# Substitutions in a minibinder against an Actinomycetes ester cyclase

Target ester cyclase: MSIEVNKEVARRYYEEFVNQRRLDVVDEIIAEDAVDEAAGGQGRDGFRQHATWLWETVEDVRTTITELVAEDDRVVVYWRMDGVHRGNMFGVPGTGRRFVGHSVSHLTFRDGQVVRYRVLPDRLGILQQVTP

Starting minibinder, 89 residues: NKEKKKMKKLLEKIKKLQEEAYKAFRNGNPEEAEAKIKEALSVAEELRKRLDESDDDDDEIENLMLQSENVTADVKVLGIYIKQKLEEQ

Structure prediction before any mutation:
């Protein structure tokens, strides 16, 4: 699969799966044996559980891709999320504060499907916004 | 199995101690907050040691190792944040 296909699948991950709450998209873009290293999940159900946790933890969450960089079978996604801190995040119970969290994700692809997902969130940046 | 159950309990204990550290900090008990952070990191080291010594290499052990690494990072960052807030006072 081409780099452009992998980039489009990465966009679908954030824009369709996460932003539109489309759990059905998982069957199209996530490999059956994929590993979610961010959440410690296995397979397509692991990715659905991670997204469900996100929707419950960050009220009205919306993600925005700011940059995509791709090489070979990998896409690095610079993105941010906007939402309200409602659930336990980084050990902090929901504070009701709105925040913008910046993250970098690394997605590995096989045949146009995600097989590995990693994310490095700006934990301190988020904590500084949700806790006075 | 029995060892995996113990590892899962240790992971939950780390998460609980982290929550208690934040609560202590919010309640104006910074010494308790720091003590809870230290305790959480000690439990994380015990969990990592058990994971390193495990002969199992199945998906469950791999997932526990990844979760252990993530929660340890969360605890360390919370500790740094708490210390910074106290120094600003």

The site on the target comprised helical residues Arg123, Leu124, Leu127 and Gln128, and loop residues Val35 to Gly40, Gln42, Asn88, Phe90 to Pro93, Thr131 and Pro132. Nothing was measured; all structures and outcomes were computed predictions. Each variant was built on and compared with the template, the best design so far.

## Glu19Phe/Tyr22Arg

With Glu19Phe/Tyr22Arg, affinity was predicted to decrease. Binder helix 1 traded an acid for a ring, and a ring for a positive charge. Neither the starting design nor this variant had a reliable placement on the target, so contacts could not explain the decline.

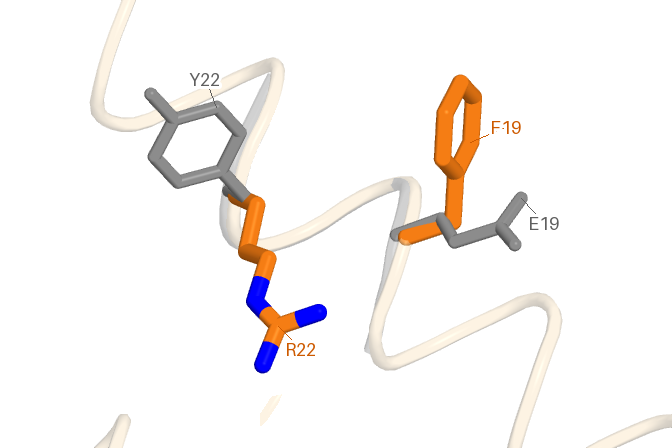
Glu19Phe/Tyr22Arg, with the old binder overlaid on the new pose, old side chains gray and new ones orange; target residues, elsewhere blue, were too distant to draw. The close-ups each come from a single predicted structure, whose polar contacts are dashed; the text goes by what most predictions agree on, which may be fewer bonds.

## Gln18Arg/Leu66Met/Lys85Glu

When Gln18Arg/Leu66Met/Lys85Glu was made, the modelled binder bound worse. Helix 1 gained a positive charge, while helix 3 received a flexible methionine and a charge reversal. The binding geometry stayed uncertain.

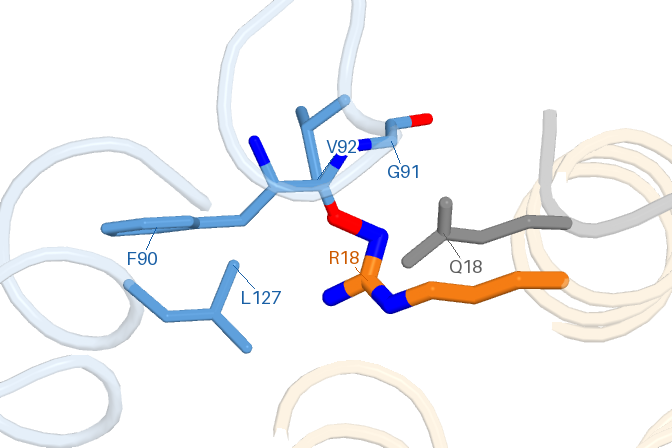
Gln18Arg with target Phe90, Gly91, Val92 and Leu127.

## Gln18Glu/Tyr22Arg/Leu78Phe

Checked in silico, Gln18Glu/Tyr22Arg/Leu78Phe looked like a downgrade. Arginine again replaced the binder's Tyr22, but with two accompanying substitutions and no dependable pose, it could not be singled out.

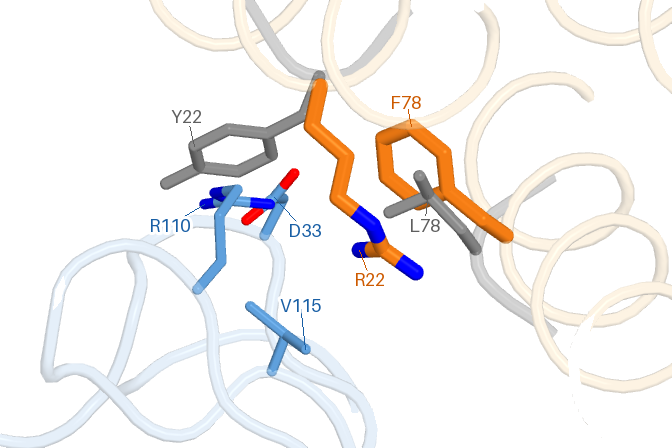
Tyr22Arg/Leu78Phe, overlaid in the new pose, with target Asp33, Arg110 and Val115.

## Tyr22Ser/Ala73Asp/Tyr81Leu

Tyr22Ser/Ala73Asp/Tyr81Leu, placed in the template, shifted predicted binding unfavorably. The binder lost two aromatic rings and gained an acid in place of a small nonpolar residue. Its contacts remained unresolved.

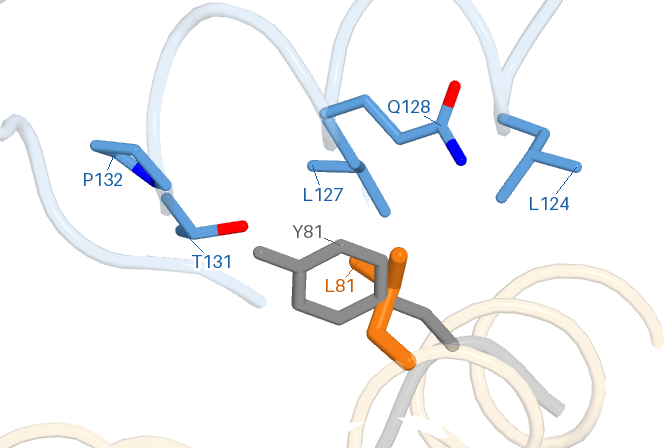
Tyr81Leu with target Leu124, Leu127, Gln128 and Thr131.

## Gln18His/Lys85Ile

With Gln18His/Lys85Ile, the binder was expected to bind less avidly. An imidazole on helix 1 and a branched hydrocarbon on helix 3 left its placement unsettled and the cause unclear.

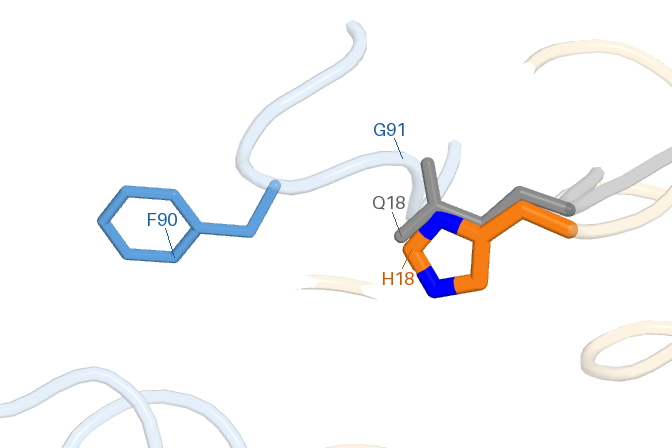
Gln18His with target Phe90 and Gly91.

## Tyr81Met/Lys85Leu

Tyr81Met/Lys85Leu was expected to lower affinity. Two binder positions one helical turn apart became nonpolar, but this hydrophobic patch yielded no well-defined complex.

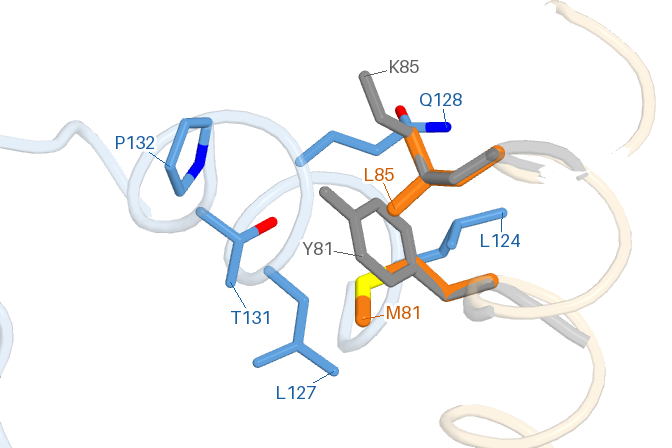
Tyr81Met/Lys85Leu with target Leu124, Leu127, Gln128 and Thr131.

## Asp59Tyr/Asp74Phe

After Asp59Tyr/Asp74Phe, computed affinity decreased. Two acids on binder helix 3 became bulky aromatics. Without trustworthy contacts, lost charge could not be distinguished from added bulk as the cause.

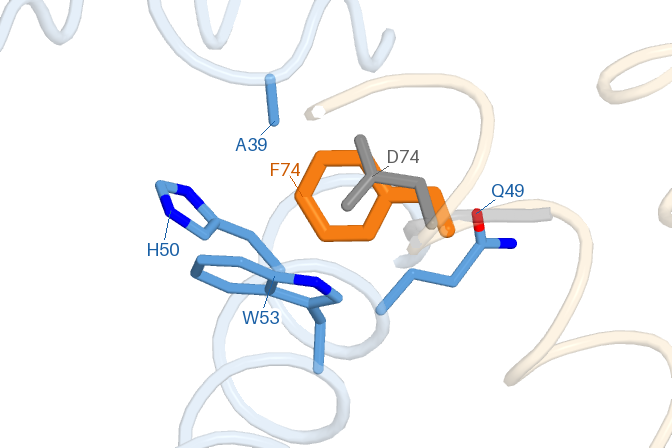
Asp74Phe, overlaid in the new pose, with target Ala39, Gln49, His50 and Trp53.

## Asp74Glu/Tyr81Asp

Once Asp74Glu/Tyr81Asp was made, the binder was predicted to bind worse. One acid grew by a methylene and another replaced a ring, again without a credible pose to interpret.

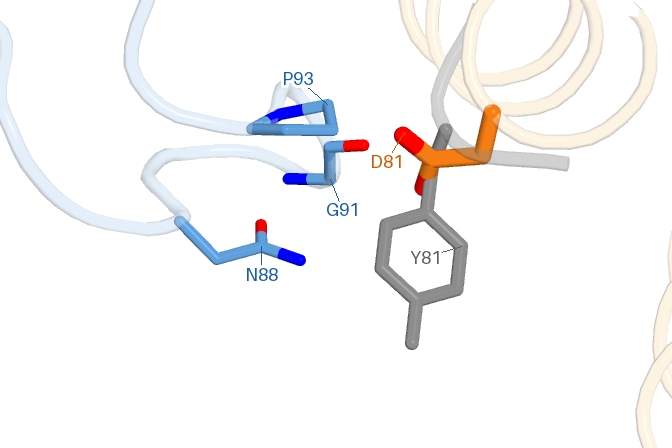
Tyr81Asp, overlaid in the new pose, with target Asn88, Gly91 and Pro93.

## Gln18Lys/Asp74Val/Tyr81Asp

In silico, Gln18Lys/Asp74Val/Tyr81Asp looked like a step down. Aspartate at binder position 81 accompanied a second decline, although it was never tested alone and the interface stayed undefined.

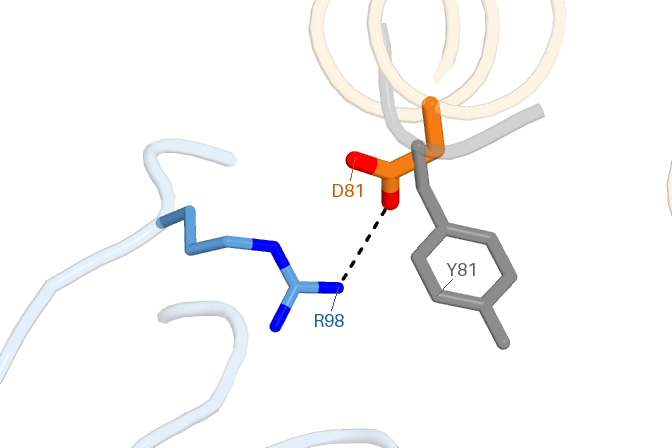
Tyr81Asp, overlaid in the new pose, with target Arg98.

## Glu19Ser/Leu66Ser/Asn70Thr

Glu19Ser/Leu66Ser/Asn70Thr, introduced into the template, left predicted binding about where it was. Contacts could now be assigned, however. Binder Ser19 grazed target Asn88 and Gly91, Ser66 lay against and hydrogen-bonded to target Glu37, and the Thr70 backbone hydrogen-bonded to target Arg123. The starting design remained the template.

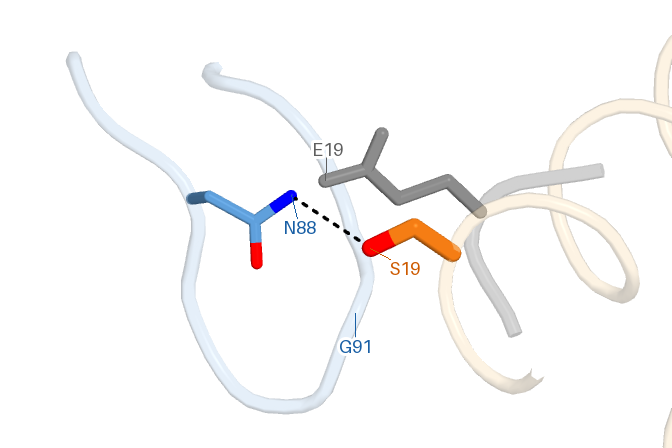
Glu19Ser with target Asn88 and Gly91.

## Asn63Ser/Tyr81Phe

With Asn63Ser/Tyr81Phe, the binder was predicted to bind far more avidly, and this variant became the template. Whereas the start lacked a settled pose, binder Ser63 now sat against target Gly40 and hydrogen-bonded to its backbone, and Phe81 nestled among target Leu124, Leu127, Gln128 and Thr131.

A short serine plausibly allowed close approach to the loop, while a ring without a hydroxyl may have suited the leucine-rich patch. Neither substitution could be credited alone.

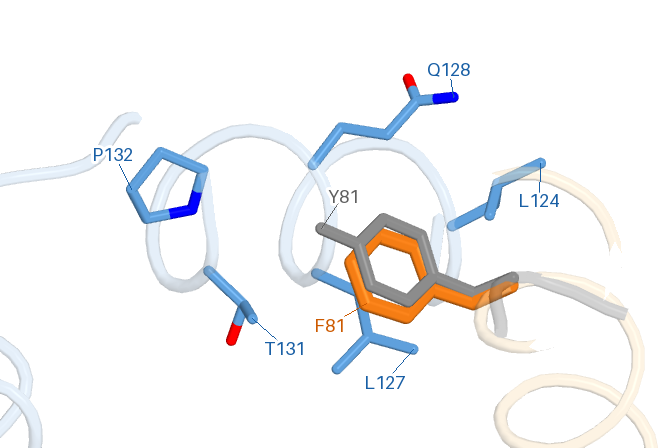
Tyr81Phe with target Leu124, Leu127, Gln128 and Thr131.

## Leu66Phe/Val77Leu

Leu66Phe/Val77Leu was expected to lower affinity sharply. In the template, Leu66 rested on target Glu37 and Gly40, and Val77 on target Arg123 and Leu124. With both enlarged, the binder could no longer be placed reliably, suggesting limited room at one or both positions.

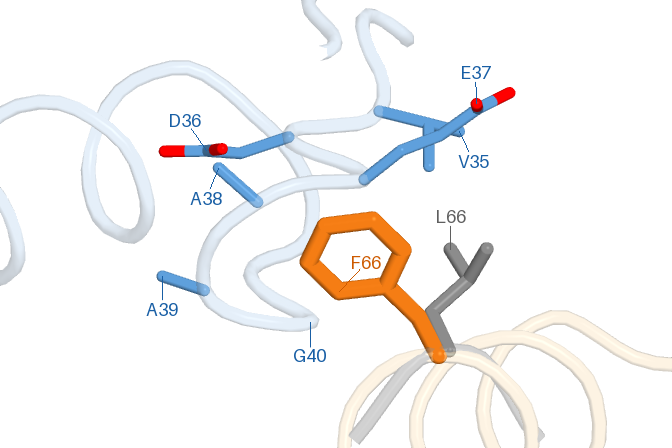
Leu66Phe, overlaid in the template's pose, with target Val35 to Gly40.

## Arg26Trp/Asn70Gln

Following Arg26Trp/Asn70Gln, predicted affinity decreased greatly. Binder Arg26 had lacked a consistent partner, whereas Asn70 had hydrogen-bonded to the backbone of target Glu37 and Ala38. The pose became uncertain. A longer amide may have spoiled those bonds, though the bulky tryptophan could also have been responsible.

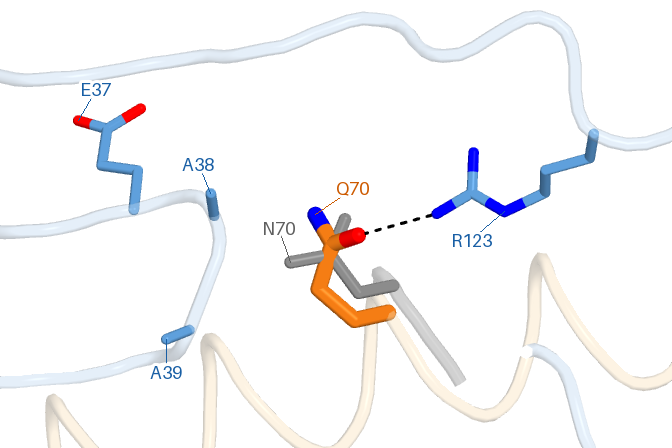
Asn70Gln with target Glu37, Ala38, Ala39 and Arg123.

## Glu62Ile/Phe81Tyr

When Glu62Ile/Phe81Tyr was made, the modelled binder bound worse. Binder Glu62 had touched target Val35 and formed a salt bridge with target Arg116, despite the like charge of target Glu37 nearby. Ile62 kept no lasting contact, and binder Asp59 lost its packing against target Gln42.

Binder Tyr81 still met target Leu124, Gln128 and Thr131 and added hydrogen bonds to that threonine, but no longer packed against target Leu127. The new bonds apparently did not repay the combined losses.

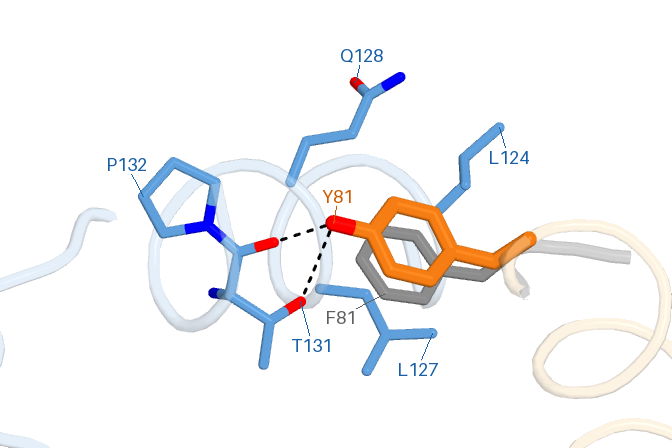
Phe81Tyr with target Leu124, Leu127, Gln128 and Thr131.

## Val77Ala/Phe81Leu

Checked in silico, Val77Ala/Phe81Leu looked like a large upgrade and became the template. Binder Ala77 kept valine's contact with target Arg123 but released Leu124, while binder Leu81 covered the same residues as phenylalanine had. Elsewhere, binder Ile80 reached target Leu124, Gln84 hydrogen-bonded to target Gln128, and Arg26 met target Pro132, although Ser63 lost its bond to target Gly40.

Smaller side chains may have let helix 3 settle closer to the target's helix. That would fit the decline in the variant carrying Leu77, but position 77 was never varied alone.

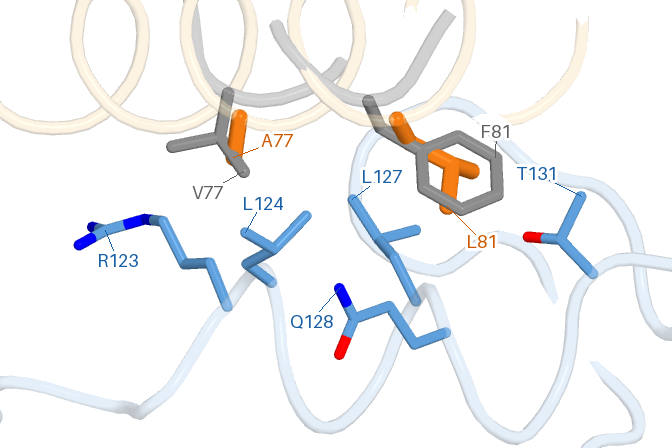
Val77Ala/Phe81Leu with target Arg123, Leu124, Leu127, Gln128 and Thr131.

## Leu66Asn/Ile80Glu/Leu81Phe

Leu66Asn/Ile80Glu/Leu81Phe, placed in the template, shifted predicted binding favorably and was carried forward. Binder Asn66 lay against target Glu37 as leucine had, perhaps giving that acid a more compatible, polar neighbor. Glu80 only brushed target Leu124, where isoleucine had packed, and Phe81 retained leucine's partners.

Binder Ser63 regained its bond to target Gly40, Glu62 returned to target Val35, and Gln84 touched target Leu124, while Lys85 lost a hydrogen bond to the backbone of target Thr131. The gain could not be assigned to one substitution.

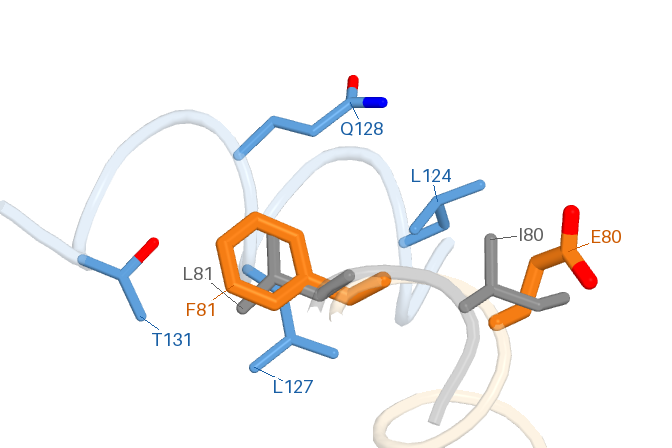
Ile80Glu/Leu81Phe with target Leu124, Leu127, Gln128 and Thr131.

## Arg26Met/Glu62Arg

With Arg26Met/Glu62Arg, the binder was expected to bind less avidly. Binder Met26 preserved the contact with target Pro132, but Arg62 lost glutamate's packing against target Val35 and its hydrogen bond to target Gln42. Binder Gln84 also slipped off target Leu124. The contacts pointed toward the charge reversal without isolating it.

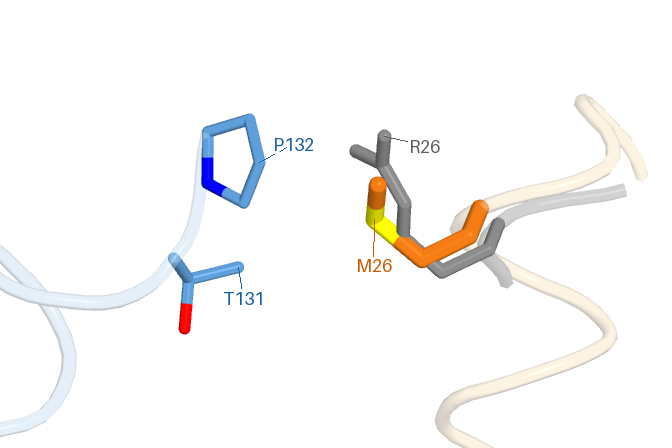
Arg26Met with target Thr131 and Pro132.

## Glu19Asp/Asp59Glu/Asp74Leu

Glu19Asp/Asp59Glu/Asp74Leu was expected to lower affinity steeply. Binder Glu19 had hydrogen-bonded to target Asn88, Asp59 had engaged target Gln42, and Asp74 had rested on target Phe90 while forming a salt bridge with target Arg123. No dependable pose survived. Leucine could not replace that charge pairing, a plausible cause, though the altered lengths of the other two acids may have contributed.

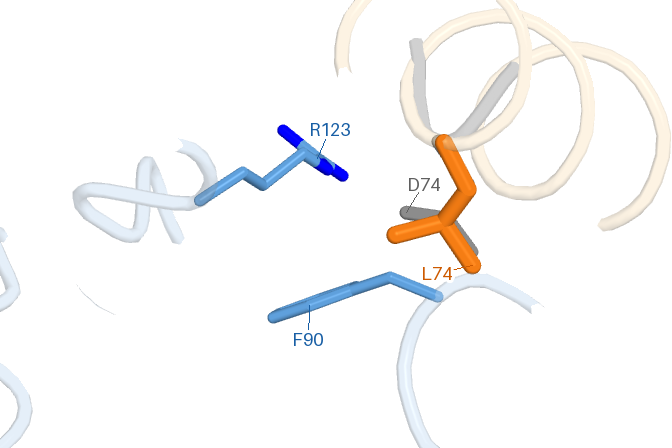
Asp74Leu, overlaid in the template's pose, with target Phe90 and Arg123.

## Final design and target preferences

The best design carried Asn63Ser/Leu66Asn/Val77Ala/Ile80Glu/Tyr81Phe. It was predicted to bind far better than the start, through a confidently modelled interface.

Final sequence: NKEKKKMKKLLEKIKKLQEEAYKAFRNGNPEEAEAKIKEALSVAEELRKRLDESDDDDDEIESLMNQSENVTADVKALGEFIKQKLEEQ

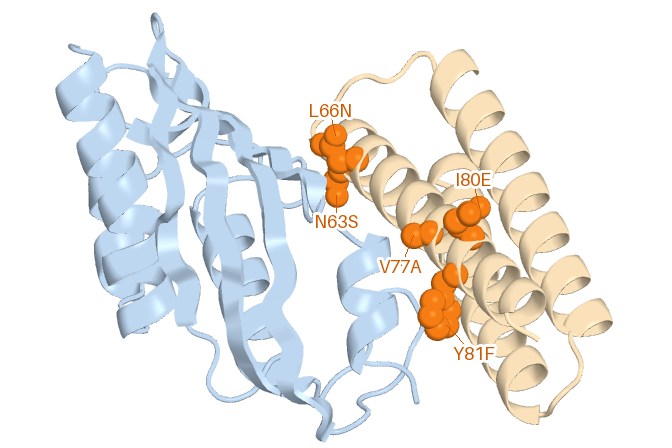
The final complex, with the target pale blue, the binder pale orange and side chains differing from the start as orange spheres.

The predictions favored a binder whose helix 3 matched nonpolar and polar parts of the site in turn. The patch around target Leu124 and Leu127 took phenylalanine or leucine at binder position 81, supported by a small Ala77 and by Gln84 bonding to target Gln128. Target Arg123 was met by binder Asp74's charge, Asn70's hydrogen bond, and packing from Ala73 and Ala77. The target loop from Val35 to Gln42 accommodated binder acids at 59 and 62 and compact polar residues at 63 and 66.

On helix 1, polar Gln18 and Glu19 hydrogen-bonded to the target's Phe90 backbone and Asn88, respectively. Aromatic Tyr22 covered target Val92, Pro93 and Thr131, and Arg26 reached target Pro132.

Because substitutions always came in groups, the cautions remained inferences. The predictions argued against enlarging binder positions 66 and 77 together, lengthening Asn70, replacing Tyr22, removing the acids at 62 or 74, and placing tyrosine or aspartate at 81. A nonpolar residue at 81 was favored, but did not suffice when other positions changed unfavorably.